# Side-chain changes in a nanobody against a STAS domain-containing protein

Target, a STAS domain-containing protein: MTAAVVLAPVLDLRAAEPLKGELLAARGQALTLDGSAVERLGGLCLQLLLSAIRTWRADGQVLTFVNASEALTTQWSAFGASPSDLSAQDAPQ

Starting nanobody, numbered sequentially along its chain: QVQLQESGGGLVQAGGSLRLSCAASGSIIANNIMTWYRQAPGKQREWVATMRSDDTIYYASSVEGRFTLSRDNAKNTVYLQMNSLKPEDTAVYYCNLVVDHRQYWGQGTQVTVSS

All structures and binding outcomes here are computational predictions, not measurements.

## CDR3 and CDR2

Problem 1. In the nanobody's CDR3, H101 hydrogen-bonds to target T32 and T64, and Q103 rests against target V66. Rank H101→V with Q103→A against the parent, meaning the best design so far: which binds more strongly?

Solution. The parent is predicted to bind far more strongly. The variant cannot be placed reliably on the target, and this trial does not separate the two changes.

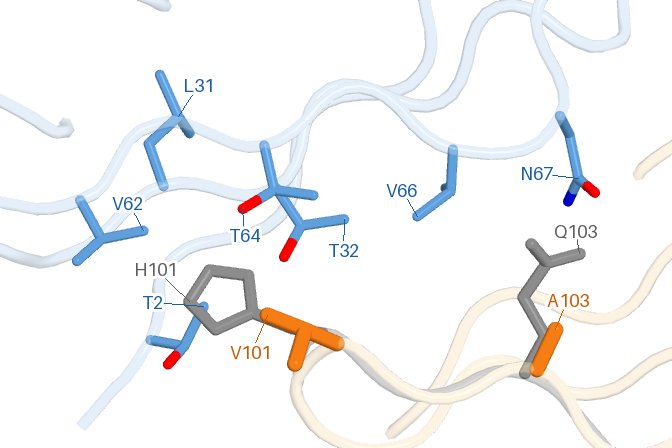
H101→V and Q103→A overlaid on the parent's pose near target T32, T64 and V66, with old side chains gray, new ones orange and target residues blue. In every panel, a dashed line is a polar contact in that particular model; the text follows the consensus of the predictions, so the two can differ.

Problem 2. Nanobody V98 also contacts V66, on a target strand. Claim: a variant with V98→A and H101→V binds about as well as the parent. True or false?

Solution. False; predicted binding is far worse, with no dependable pose. Alanine may be too short to cover target V66, though neither change is isolated.

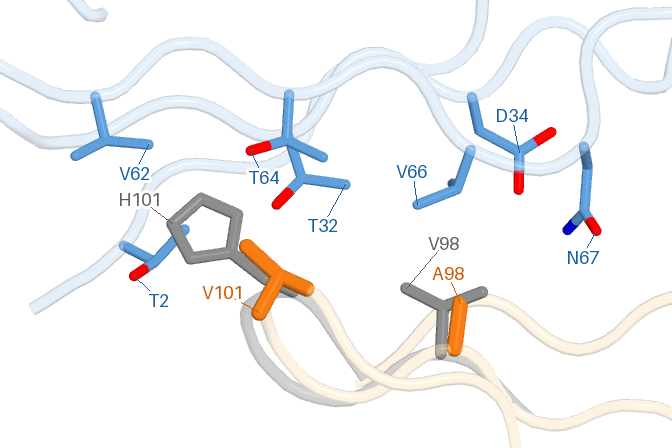
V98→A and H101→V on the parent's pose, near target T64 and V66.

Problem 3. In CDR2, R52 lies against target V6 and forms a salt bridge with target E22. Would R52→K with Q103→A make a stronger or weaker candidate?

Solution. Stronger, by prediction, and both changes carry forward. K52 keeps the contact with target V6 but loses the salt bridge, while A103 only grazes target N67. The salt bridge appears dispensable, but the contacts do not explain the gain or assign it to either change.

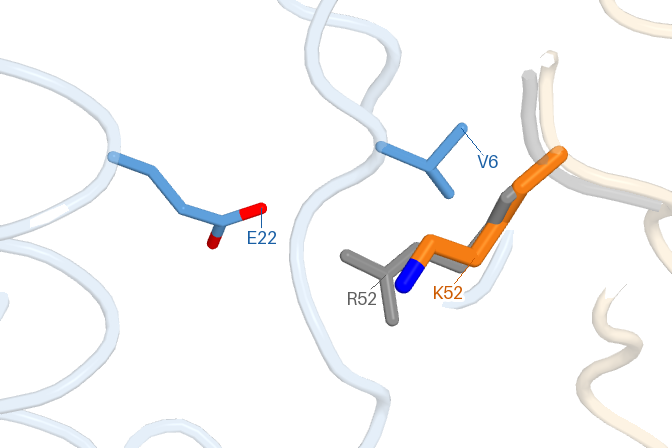
R52→K with target V6 and E22.

Problem 4. D54, also in CDR2, makes no lasting target contact. Rank D54→S against the parent.

Solution. The variant is predicted to bind more strongly and becomes the parent. S54 makes no lasting contact either, but nanobody K52 now also reaches target A4. Removing a nearby negative charge may free the lysine to settle there.

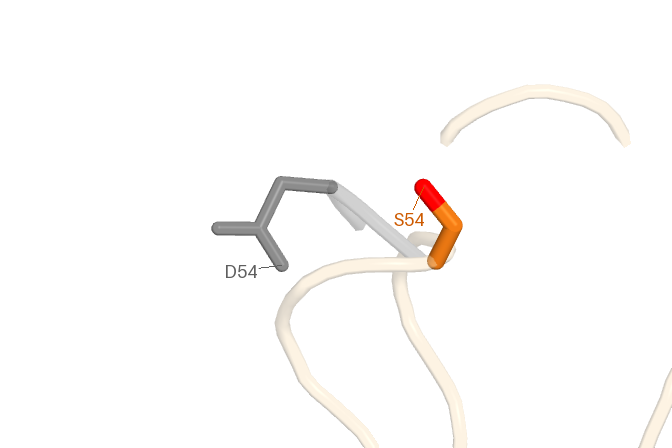
D54→S, with the parent overlaid on the new pose and no target residue close enough to draw.

## CDR1 and CDR3 along the target's strands

Problem 5. In this parent, V98 still meets target V66, while H101 keeps its hydrogen bonds and leans on target V62 and T64. Claim: V98→A with H101→V leaves binding about equal here. True or false?

Solution. False; modelled binding is again far worse, without a credible pose. The changes carried forward apparently cannot offset trimming both CDR3 side chains.

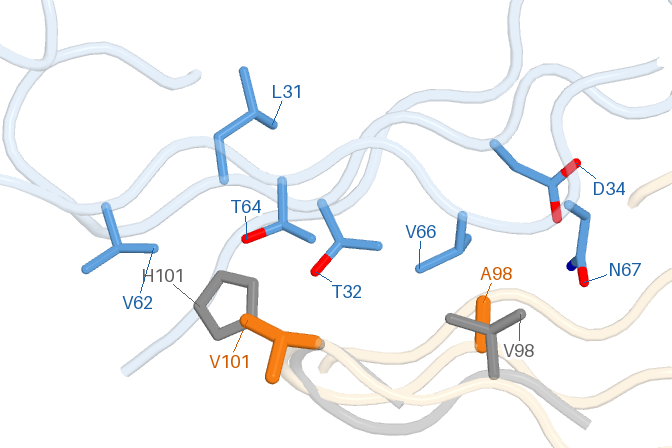
V98→A and H101→V with target V62, T64 and V66.

Problem 6. I33, in CDR1, sits against target V6 and D34. Would I33→P make a stronger or weaker candidate?

Solution. Much weaker, the prediction suggests, and no clear binding position emerges. Proline removes isoleucine's branched packing surface and constrains the backbone; either could disturb the fit.

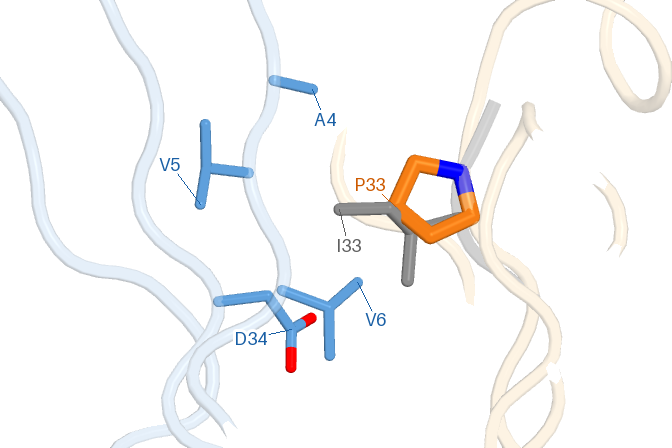
I33→P on the parent's pose, near target V6 and D34.

Problem 7. Nanobody H101 touches target T32, V62 and T64. Rank H101→V alone against the parent.

Solution. Their predicted binding is equivalent, and the parent stays. V101 rests on target T64 without the hydrogen bonds, so those seem optional. This points to V98→A as the damaging change in trial 5, at least alongside V101. Context matters too: V101 and A103 fare badly in trial 1 but are tolerated here, with K52 and S54 present.

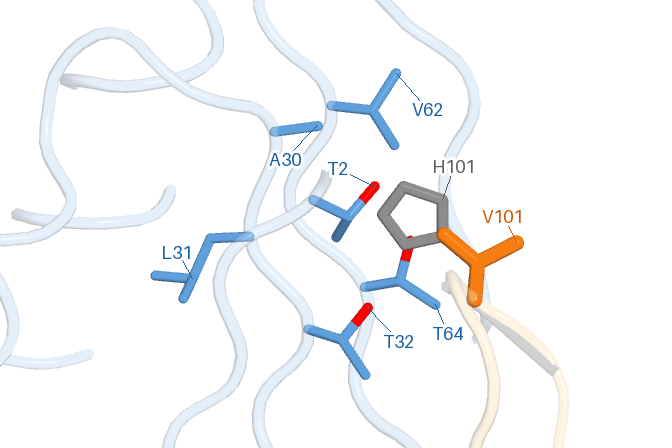
H101→V with target T32, V62 and T64.

Problem 8. I28, in CDR1, has no persistent target contact. Claim: the I28→V variant and the parent bind about equally. True or false?

Solution. True, as modelled, and the parent is kept. V28 also stays off the target, so losing one carbon there probably costs little.

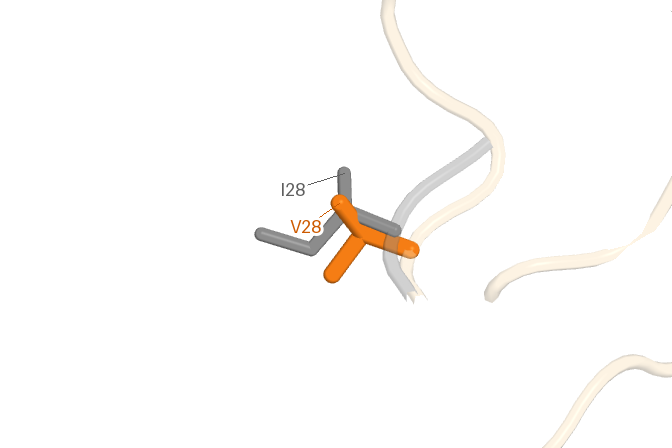
I28→V, with no target residue close enough to draw.

Problem 9. N96, in CDR3, hydrogen-bonds to N67 in a target loop. Would N96→D make a stronger or weaker candidate?

Solution. Far weaker in the prediction, with no trustworthy pose. Aspartate keeps asparagine's shape, but its charged side chain cannot donate a hydrogen bond. The site may need a neutral amide.

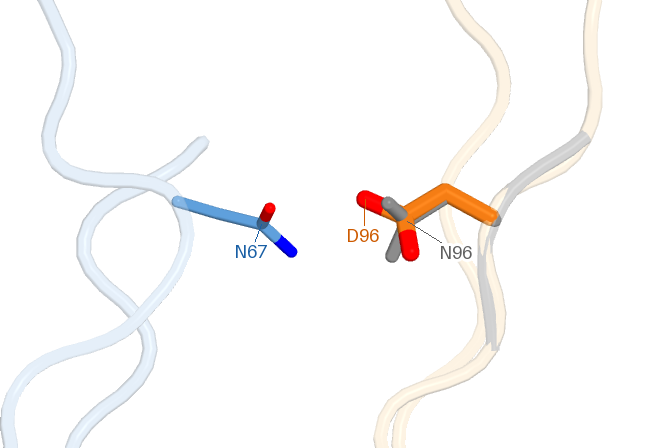
N96→D on the parent's pose, near target N67.

Problem 10. H101→K replaces the ring beside target T32, V62 and T64 with a flexible, positively charged chain. Which binds more strongly, variant or parent?

Solution. The parent, by a wide predicted margin. The variant docks differently, with K101 against target T2. Since valine is tolerated, lysine's length or charge is a likelier cause than the loss of histidine's hydrogen bonds.

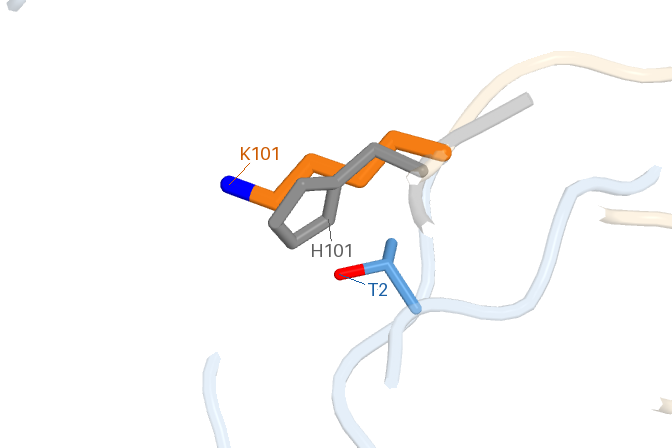
H101→K near target T2, with the parent overlaid on the new pose.

Problem 11. T35, in CDR1, only brushes target D34 and S36. Claim: T35→W leaves binding about equal. True or false?

Solution. False; computed binding is far worse, and the variant's placement is uncertain. Light contact need not mean spare room, and tryptophan's large ring probably crowds this spot.

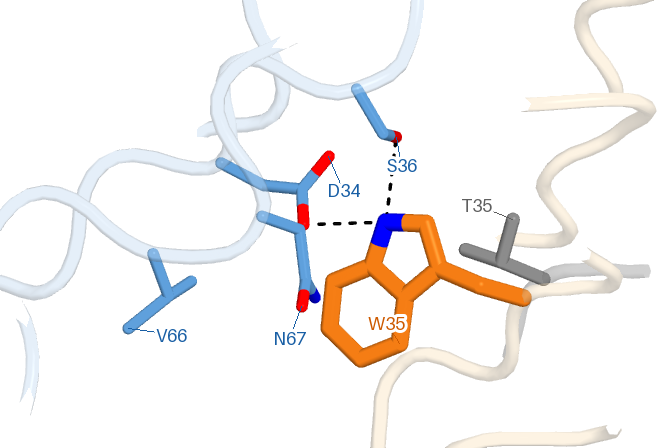
T35→W with target D34, S36, V66 and N67.

Problem 12. I33→L alters the side chain against target V6 and D34, and H101→F the one against target T32, V62 and T64. Together, would they make a stronger or weaker candidate?

Solution. A much weaker one is predicted, with no convincing pose. Leucine's different branching or phenylalanine's larger ring could spoil the fit; the trial cannot say which.

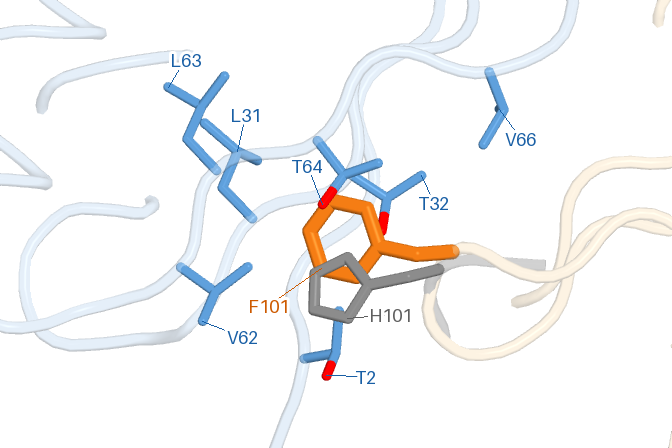
H101→F on the parent's pose, near target T32, V62 and T64.

Problem 13. I33→V shortens the side chain touching target V6 and D34. Rank this change, combined with H101→V, against the parent.

Solution. The parent is expected to bind far more strongly, and the variant has no well-defined pose. Because H101→V alone is tolerated, I33→V is implicated, at least in this pairing. Isoleucine's extra carbon may be needed for close packing.

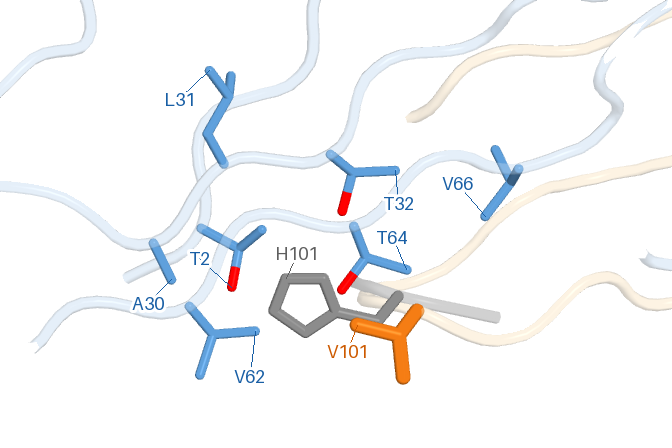
H101→V on the parent's pose, near target T32, V62 and T64.

Problem 14. Nanobody N96 hydrogen-bonds to target N67, which nanobody A103 skims. Claim: N96→H with A103→L leaves binding about equal. True or false?

Solution. False; predicted binding is far worse. The nanobody adopts another pose, with L103 against target A4 and H96 just reaching it. The bulkier pair may not fit beside target N67, though either change could be responsible.

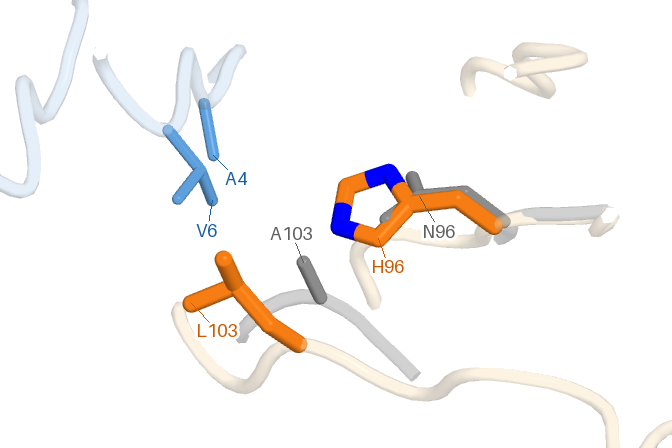
N96→H and A103→L near target A4 and V6, with the parent overlaid on the new pose.

## Around target V6 and T32

Problem 15. T50, in CDR2, contacts target V6 and hydrogen-bonds to target S36. D100, in CDR3, makes a backbone hydrogen bond to target T32. Would T50→L with D100→L make a stronger or weaker candidate?

Solution. Far weaker, as computed, with no reliable placement. L50 adds bulk and lacks threonine's hydroxyl. A backbone bond can survive a change of side chain, but L100 might reshape the loop. The two effects remain unseparated.

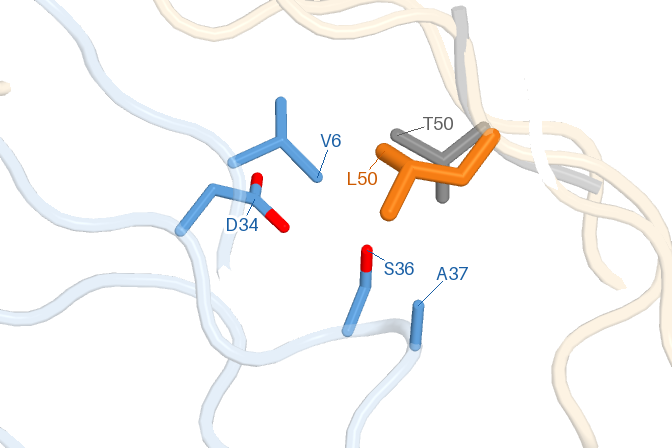
T50→L on the parent's pose, near target V6 and S36.

Problem 16. Nanobody I33 meets target V6 and D34, and nanobody H101 meets target T32, V62 and T64. Rank I33→P with H101→G against the parent.

Solution. The parent's predicted binding is much stronger, and the variant finds no settled pose. Proline alone suffices for such a loss in trial 6, so this says little about glycine.

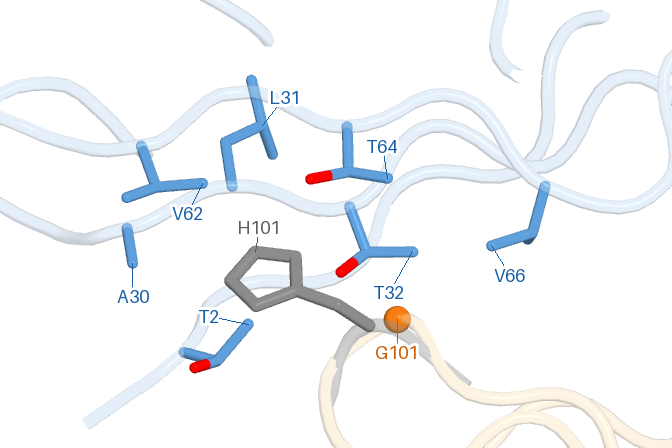
H101→G on the parent's pose, near target T32, V62 and T64.

Problem 17. Y58, in CDR2, lies across target V6, A8, P9 and A37. Claim: Y58→G leaves binding about equal. True or false?

Solution. False; modelled binding falls sharply, and the pose is unresolved. Glycine has no side chain, so this nonpolar patch presumably goes uncovered.

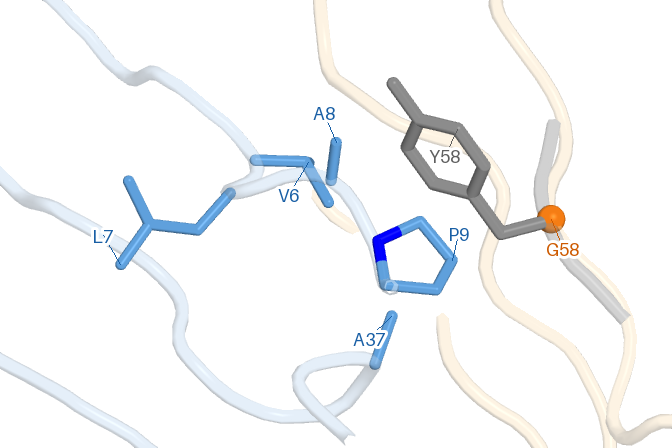
Y58→G on the parent's pose, near target V6, A8, P9 and A37.

Problem 18. Y58→W puts a larger aromatic side chain over the same target patch. Would it make a stronger or weaker candidate?

Solution. Weaker, by prediction, though less severely than glycine. W58 keeps tyrosine's partners and adds target L7, so the contacts alone do not explain the loss. The larger ring may sit less comfortably despite touching more.

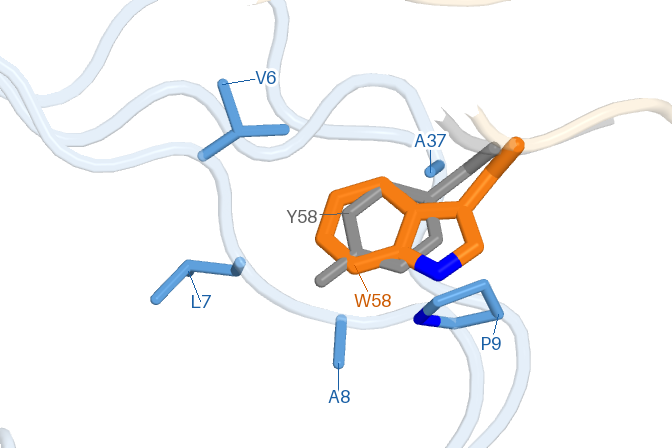
Y58→W with target V6, L7, A8, P9 and A37.

## The whole interface

The best design comes from trial 4 and carries R52→K, D54→S and Q103→A. It is predicted to bind far better than the start, with moderate confidence in its modelled interface.

Final nanobody: QVQLQESGGGLVQAGGSLRLSCAASGSIIANNIMTWYRQAPGKQREWVATMKSSDTIYYASSVEGRFTLSRDNAKNTVYLQMNSLKPEDTAVYYCNLVVDHRAYWGQGTQVTVSS

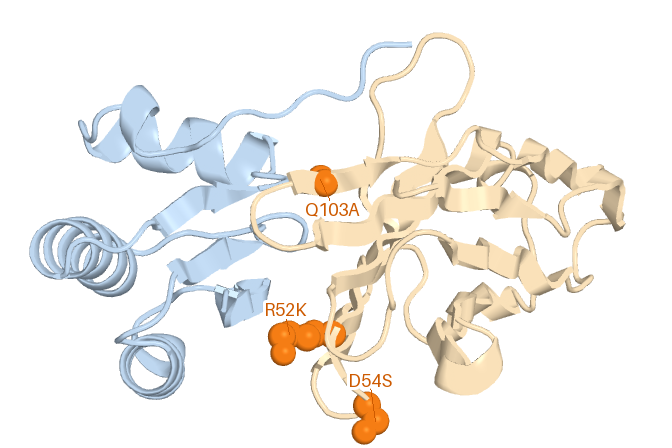
The final complex, with the target pale blue, the nanobody pale orange and the side chains from R52→K, D54→S and Q103→A as orange spheres.

The predictions favor close packing around target V6: isoleucine at nanobody position 33, tyrosine at 58, and threonine at 50, which also hydrogen-bonds to target S36. Framework W47 covers target S36 and A37 but is never varied. In CDR3, they favor a neutral amide at 96 for target N67, valine at 98 for target V66, and histidine or valine at 101 for target T64, with the backbone bond from D100 to target T32 retained. Serine is preferred to aspartate at nanobody position 54, and K52 with A103 is favored as a pair.

On the nanobody, the predictions discourage proline at 33, negative charge at 96, lysine at 101, tryptophan at 35, and removing or enlarging the ring at 58. Shortening I33 or V98 also looks costly, though that evidence comes from variants that also carry V101.